Shaping a minibinder against a Solanum pectinesterase inhibitor domain

A protein surface that mixes greasy side chains with charged ones poses a chemical problem: a binder must cover the hydrocarbon without stranding the charges away from water. Such a site runs along the helices and adjoining loops of this target, a pectinesterase inhibitor domain-containing protein from Solanum. Every structure and outcome described here was predicted by computation, and none was measured.

Target sequence: MLRNDPSVSKGDIHGLLSTVLHIAQDNTTSTYKLVRSILKQPIKDPNVKAQMTNCLRNYNDVVDYLNLSNDFYKSADYKNTSLYSSPAVHESLSCNHGFDEVPSQLKPLSEAVKEFSNLSARIGDNFK

The starting binder had 64 residues: SSIEDFIKNPDARKIFIEILKEIIEAVEKYGPIIIAIKNGNSDKQKELYKELYEIAKKLLKQLQ

Computed backbone of the complex, before any changes:
Amino acid sequence: MLRNDPSVSKGDIHGLLSTVLHIAQDNTTSTYKLVRSILKQPIKDPNVKAQMTNCLRNYNDVVDYLNLSNDFYKSADYKNTSLYSSPAVHESLSCNHGFDEVPSQLKPLSEAVKEFSNLSARIGDNFK
Amino acid sequence: SSIEDFIKNPDARKIFIEILKEIIEAVEKYGPIIIAIKNGNSDKQKELYKELYEIAKKLLKQLQ
Repeated sequence: MLRNDPSVSKGDIHGLLSTVLHIAQDNTTSTYKLVRSILKQPIKDPNVKAQMTNCLRNYNDVVDYLNLSNDFYKSADYKNTSLYSSPAVHESLSCNHGFDEVPSQLKPLSEAVKEFSNLSARIGDNFK
Repeated sequence: SSIEDFIKNPDARKIFIEILKEIIEAVEKYGPIIIAIKNGNSDKQKELYKELYEIAKKLLKQLQ
């Protein structure tokens, strides 16, 4: 009677990927809002201003990639879940790599986007 | 090709355990930082990080 194997819950596996995707999406929104707010203030270094402006484009693309990834997840297409989470990682890295030093306000948010997007890609690749 | 089938593959299962550990570490590292940043004033972000942490710990316990 108590010998039933507490097997890995299918619902928990689905919840894991869904929640990682939602966290990555929420972190992206937060990062985008921060970049916009920084750009509303004077920026003395024109190279920092230019790269901060480019980061707006990067994070618009992250939003689109993670939305597609989530749509494919909902369709049980884990190959495409991974394929669209991967370019979100690339776009977040592209924003960071354009700075000599990533601004301290931005760094934890952008690293979280990269990390959770990468985790989503790895989970999706593991499921296929 | 259901989700539970990958757990039967010992290599995929081991990789999944590693992913779960990385998720726990990421939540521990970034959760407090992101929650401390006042970005929208909802408890939804707290609930998402808590939910992910609890699911990951539960799955890890089941697989190890």

It laid two helices and an N-terminal loop against the target. Each variant was made from the incumbent, the best design so far, and ranked against it. Edits always refer to binder residues.

1. Ile3Val/Ile55Leu ranked level with the starting design. In the binder's loop, Ile3 had touched target Ile13, His14, Tyr78 and Phe127; the shorter valine kept Ile13 and Phe127 and met Lys10. In the second helix, Leu55 covered target Asp12, Gly15 and Leu16, just as isoleucine had. These conservative swaps were not kept.

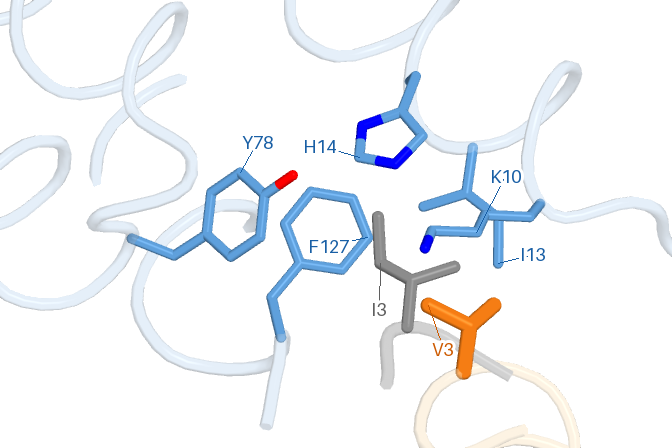
Ile3Val near target Lys10, Ile13, His14, Tyr78 and Phe127, with the old side chain gray, the new one orange and target residues blue. Each close-up shows one of several predicted models, with close polar atoms joined by dashes; the discussion ignores those that don't recur across predictions.

2. Phe16Tyr/Ala26Glu/Ala56Gln ranked far lower. In the first helix, Tyr16 exchanged target Phe127 for Ile13 while keeping Leu16. Ala26 had rested against target Phe116, and glutamate there put a negative charge beside both that ring and the acidic Glu115. Position 56 only grazed the target either way. Charge repulsion and a hydroxyl in a greasy patch were both plausible costs, but could not be separated.

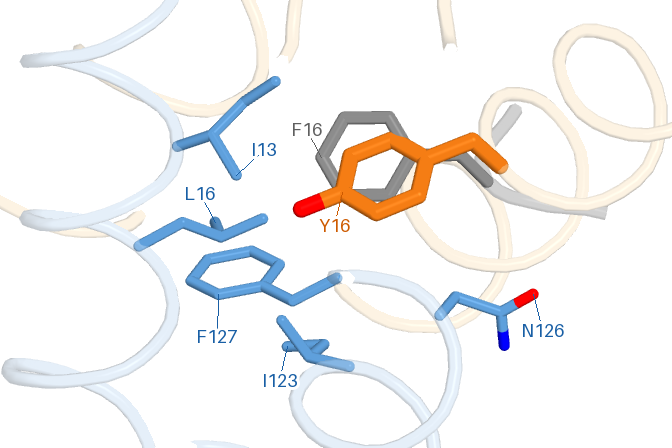
Phe16Tyr among target Ile13, Leu16, Ile123, Asn126 and Phe127.

3. Ile15Asn/Gln45Leu/Leu52Ala ranked higher. Leu52, in the second helix, had pressed against target Leu16, Thr19, Val20, Ile23 and Phe116, whereas alanine hardly reached the surface. Leu45 lay against target Asp26, which glutamine had only brushed, and position 15 stayed peripheral. Elsewhere, binder Ile23 reached target Val20 and binder Lys38 formed a salt bridge with Asp26. Removing bulk may have let the helices settle differently, though no edit was tested alone. All three were carried forward in the new incumbent.

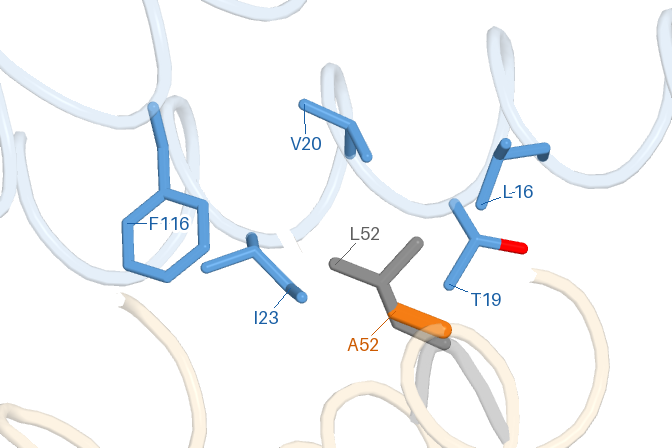
Leu52Ala facing target Leu16, Thr19, Val20, Ile23 and Phe116.

4. Ser2Asp/Tyr30Leu left the ranking essentially unchanged. Asp2 skimmed target Lys10, where serine had made no lasting contact. Leu30, in the first helix, kept the tyrosine's contacts with target Glu111, Ala112 and Glu115 but lost Phe116. A new salt bridge from binder Lys29 to Glu111 may have compensated. The incumbent stayed.

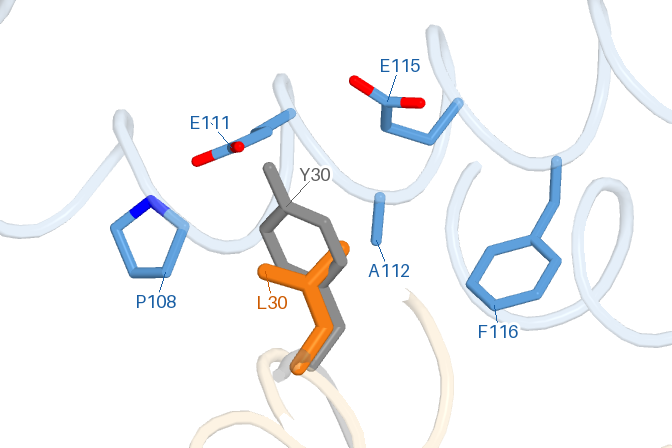
Tyr30Leu beside target Pro108, Glu111, Ala112, Glu115 and Phe116.

5. Lys8Arg/Leu45His/Glu51Gln ranked lower. Arg8 found no stable partner, and lysine had made only a glancing contact. His45 and Gln51 stayed against target Asp26 and Thr19, respectively, and each added a hydrogen bond, while binder Leu48 lost Thr19. The contacts did not clearly explain the decline, though a new hydrogen bond often merely replaces one made with water.

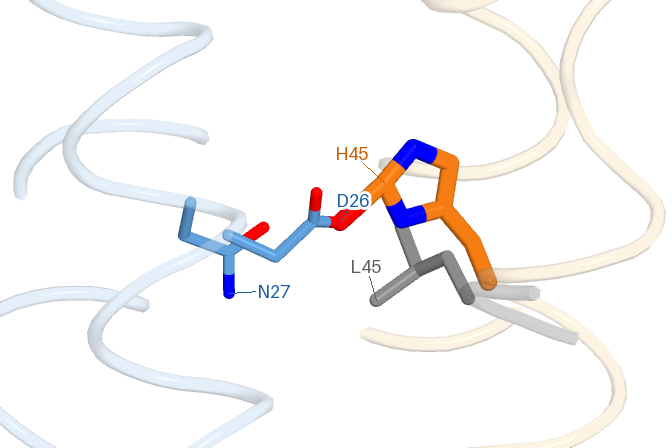
Leu45His next to target Asp26 and Asn27.

6. Ala26Phe/Ile34Tyr also fell below the incumbent. Phe26 spread from target Phe116 onto Glu115 and Leu119. Further along the first helix, Tyr34 gave up isoleucine's nonpolar contacts with target Leu109 and Ala112 and hydrogen-bonded to Ser30 instead. Either crowding at position 26 or uncovering that hydrophobic patch could have been responsible.

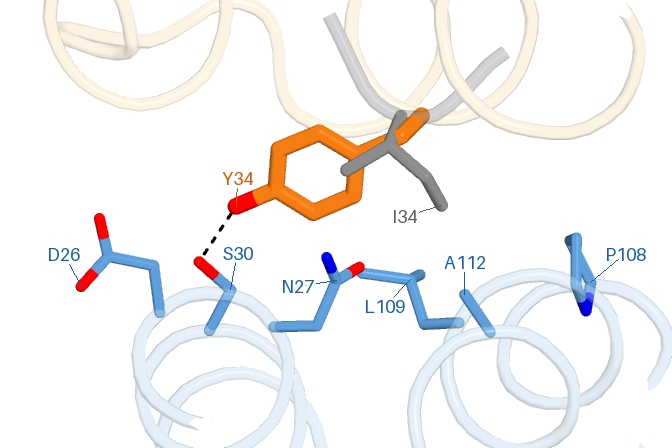
Ile34Tyr with target Asn27, Ser30, Leu109 and Ala112.

7. Ile3Val/Ala26Ser/Lys58Ser made no clear difference to the ranking. Val3 held only target Ile13, letting go of Lys10, His14 and Phe127. Ser26 sat against target Phe116 as alanine had, suggesting that a small residue fitted there. Ser58 lost the lysine's salt bridge to target Asp12, which therefore seemed dispensable in this setting. None of the edits was retained.

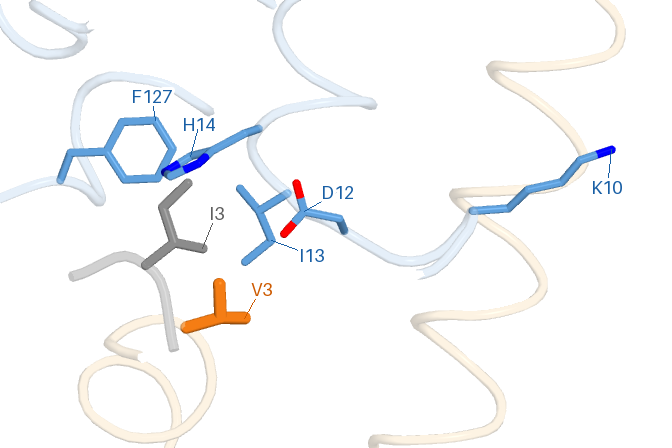
Ile3Val near target Lys10, Ile13, His14 and Phe127.

8. With Ser2Asp/Leu59Ile, the ranking again held steady. Position 2 had no persistent contact before or after. Near the end of the second helix, Ile59 kept leucine's contacts with target Asp12 and Ile13 and added Val8. Either isomer apparently served, and the incumbent remained.

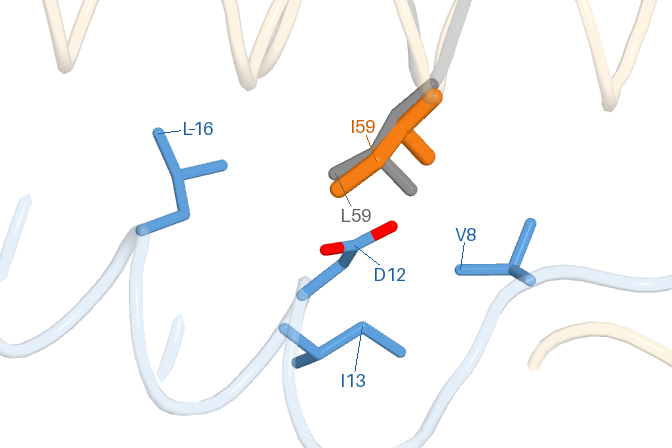
Leu59Ile against target Val8, Asp12, Ile13 and Leu16.

9. Ile3Val/Phe6Tyr ranked higher. The binder's loop rearranged: Phe6 had touched target Asn126, but Tyr6 lay against Val8, Lys10, Ile13 and His14, taking over much of the former site of Ile3, while Val3 moved to Val8. Backbone hydrogen bonds linked binder Tyr6 and Glu4 to target Lys128, and binder Ser1 to target Ser7 and Val8. A large ring with a polar tip plausibly suited this mixed surface. Earlier variants with Ile3Val had been neutral, which pointed toward tyrosine, although the pair may have acted together. Both edits entered the incumbent.

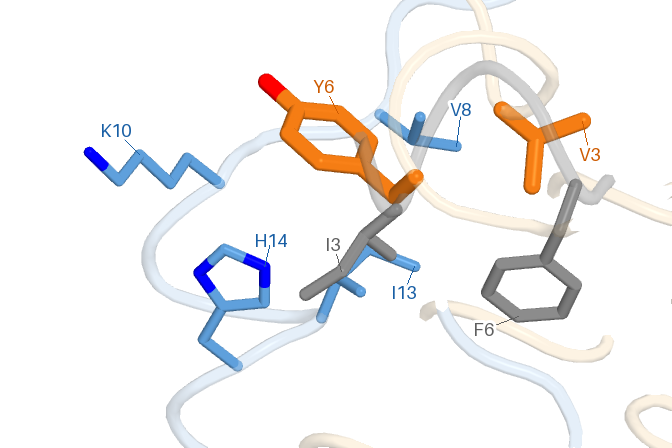
Phe6Tyr and Ile3Val, with the old binder laid onto the new pose, near target Val8, Lys10, Ile13 and His14.

10. Ser2Asp/Ile55Leu/Leu59Ile ranked alongside the new incumbent and did not replace it. Asp2 hydrogen-bonded to the backbone of target Lys10, where serine had only brushed Val8. Leu55 kept target Asp12 and Leu16, and Ile59 added Leu16 to its contacts. The backbone bonds of binder Ser1 and Glu4 disappeared, while binder Asp5 gained one to target Lys128, so the loop seemed to have more than one workable arrangement.

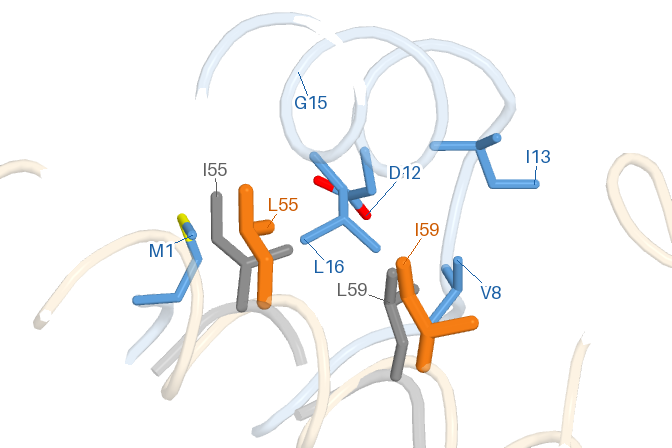
Leu59Ile and Ile55Leu along target Val8, Asp12, Ile13, Gly15 and Leu16.

11. Ser2Asp/Glu4Pro ranked lower. Asp2 had no settled contact. Pro4 met target Ile13 and Phe127, but the backbone bond from Glu4 to Lys128 was gone, as were the Ser1 bonds and the contact of binder Tyr6 with target Val8. Proline restricts the backbone and lacks an amide hydrogen, so it may have disfavored the loop's useful shapes.

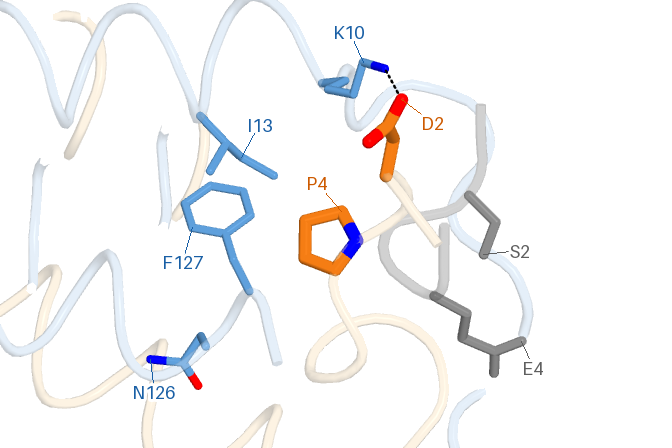
Glu4Pro and Ser2Asp, with the old binder laid onto the new pose, near target Lys10, Ile13, Asn126 and Phe127.

12. Phe16Met/Ile55Leu ranked below the incumbent. Phe16 had nestled among target Ile13, Leu16 and Phe127, whereas methionine touched only Asn126. Leu55 preserved the contacts of isoleucine, and the Ser1 and Glu4 bonds were lost again. Because Ile55Leu had appeared in neutral variants, losing the ring from this hydrophobic cluster was the likelier cause.

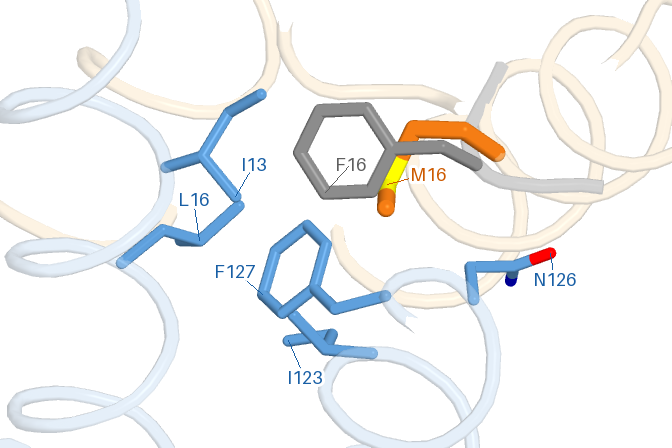
Phe16Met among target Ile13, Leu16, Ile123, Asn126 and Phe127.

13. For Ser2Asp/Glu22Asp, the ranking dropped. Asp2 formed a salt bridge with target Lys10. In the first helix, Asp22 kept glutamate's bridge to target Arg122 and was no longer close to the like charge of Glu115. These favorable-looking contacts did not explain the result. The Ser1 and Glu4 bonds were lost, and aspartate's weaker preference for helices may also have mattered.

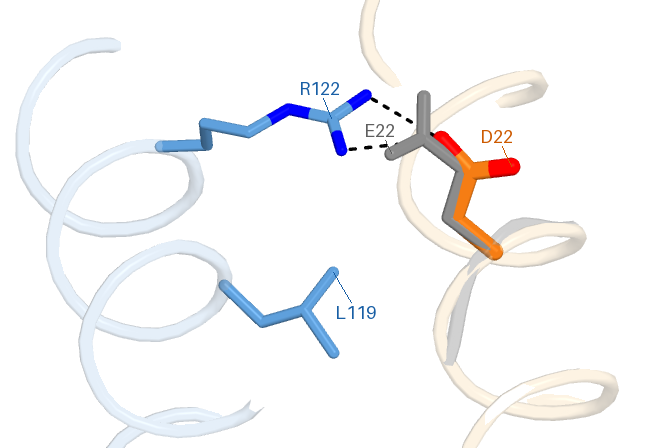
Glu22Asp near target Leu119 and Arg122.

14. Phe16Met/Ile55Leu/Leu59Ile came out lower in the ranking. This time methionine reached target Ile123, Asn126 and Phe127, but it still missed Ile13 and Leu16. Leu55 kept its partners, and Ile59 traded target Asp12 for Leu16. Both isomer swaps, and the loss of the Ser1 and Glu4 bonds, had been tolerated in variant 10, strengthening the inference that position 16 preferred phenylalanine.

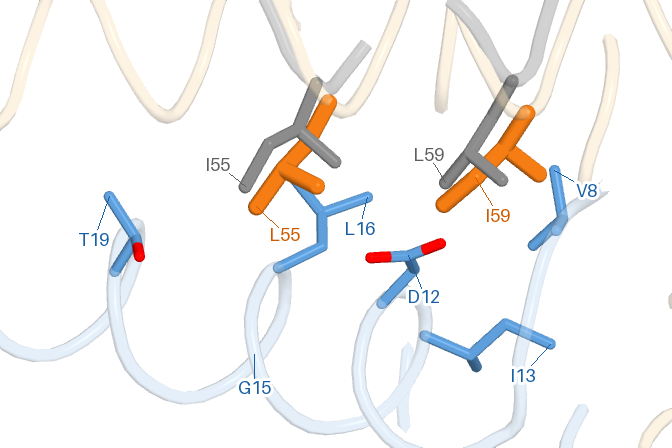
Leu59Ile and Ile55Leu beside target Val8, Asp12, Ile13, Leu16 and Thr19.

15. Ile19Trp/Leu45Trp ranked lower. Ile19 had rested on target Arg122 and Ile123. Tryptophan left Arg122, extended to Ile13, Leu16, Leu17 and Leu119, and hydrogen-bonded to the Leu119 backbone. Trp45 touched target Asp26, as leucine had. Binder Phe16 gained Ile123 and Asn126, and the Ser1 and Glu4 bonds vanished, so the extra bulk may have disturbed the surrounding fit.

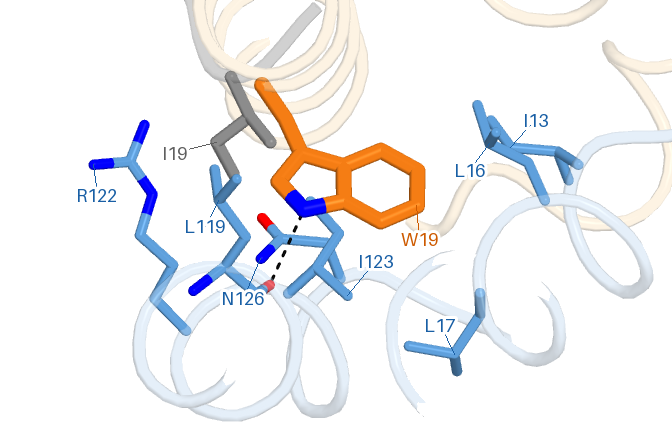
Ile19Trp among target Ile13, Leu16, Leu17, Leu119, Arg122 and Ile123.

16. The incumbent ranked higher than Ala12Val/Ile34Val/Gln62Asn. Val12 made a backbone hydrogen bond to target Asn126, which alanine had simply rested against. Val34 kept target Leu109 but lost Ala112, and Asn62 withdrew from target Val8, only grazing Ser7. The Ser1 and Glu4 bonds were also absent. Shortening side chains at both ends of the interface may have left it less well covered.

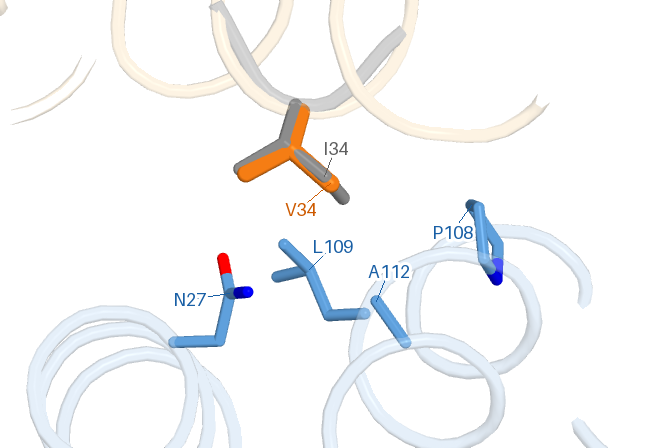
Ile34Val near target Asn27, Pro108, Leu109 and Ala112.

17. Ser2Asp/Tyr30Leu/Ile55Leu ranked lower. Asp2 drifted from target Val8 to the edge of Phe127 and Lys128, and the Ser1 and Glu4 bonds were lost. Leu55 added target Gly15, while Leu30 again lost Phe116. Each edit had appeared in a neutral variant, so the cost seemed to depend on context; notably, no compensating bridge from binder Lys29 was gained here.

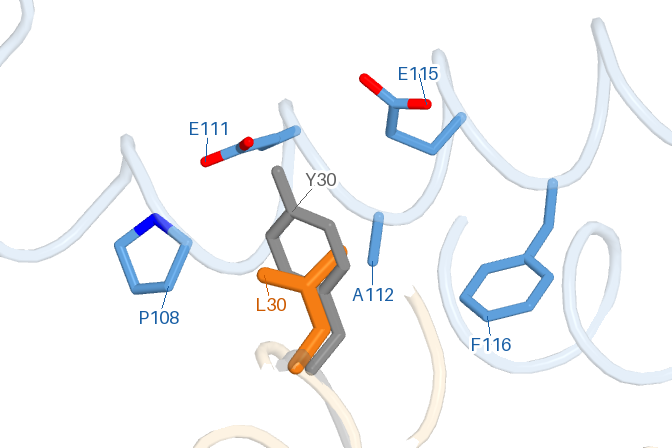
Tyr30Leu with target Pro108, Glu111, Ala112, Glu115 and Phe116.

The best design overall was variant 9, carrying Ile3Val/Phe6Tyr/Ile15Asn/Gln45Leu/Leu52Ala. It ranked higher than the start, and its interface was predicted with confidence.

Final sequence: SSVEDYIKNPDARKNFIEILKEIIEAVEKYGPIIIAIKNGNSDKLKELYKEAYEIAKKLLKQLQ

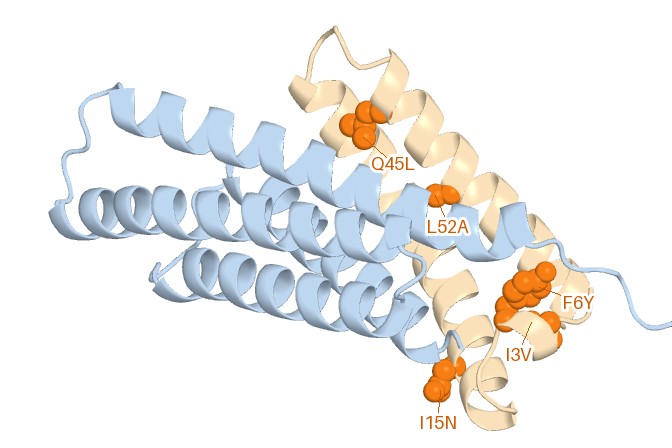
The final complex, with the target pale blue, the binder pale orange and side chains that differ from the start as orange spheres.

The predictions favored a nonpolar stripe along the binder's first helix: Phe16 against target Ile13, Leu16 and Phe127, medium aliphatic residues at 19 and 23 over target Ile123 and Leu119, a small residue at 26 with Val27 and Tyr30 around target Phe116, and Ile34 over target Leu109 and Ala112. On the second helix, they favored Ala52 together with Leu45, in a design that also carried Asn15. Binder Tyr49 covered target Ile23 and Phe116, and either leucine or isoleucine could serve at 55 and 59. In the loop, they favored Tyr6 with Val3 and a backbone free to bond with target Lys128. Binder Glu22 and Lys38 supplied opposite charges for target Arg122 and Asp26.

Changes to avoid, each seen only in combination with others, were tyrosine or methionine at 16, acid or bulk at 26, tyrosine or valine at 34, tryptophan at 19, histidine or tryptophan at 45, aspartate at 22 and proline at 4. Added contacts and hydrogen bonds were not enough in themselves to earn a higher predicted rank.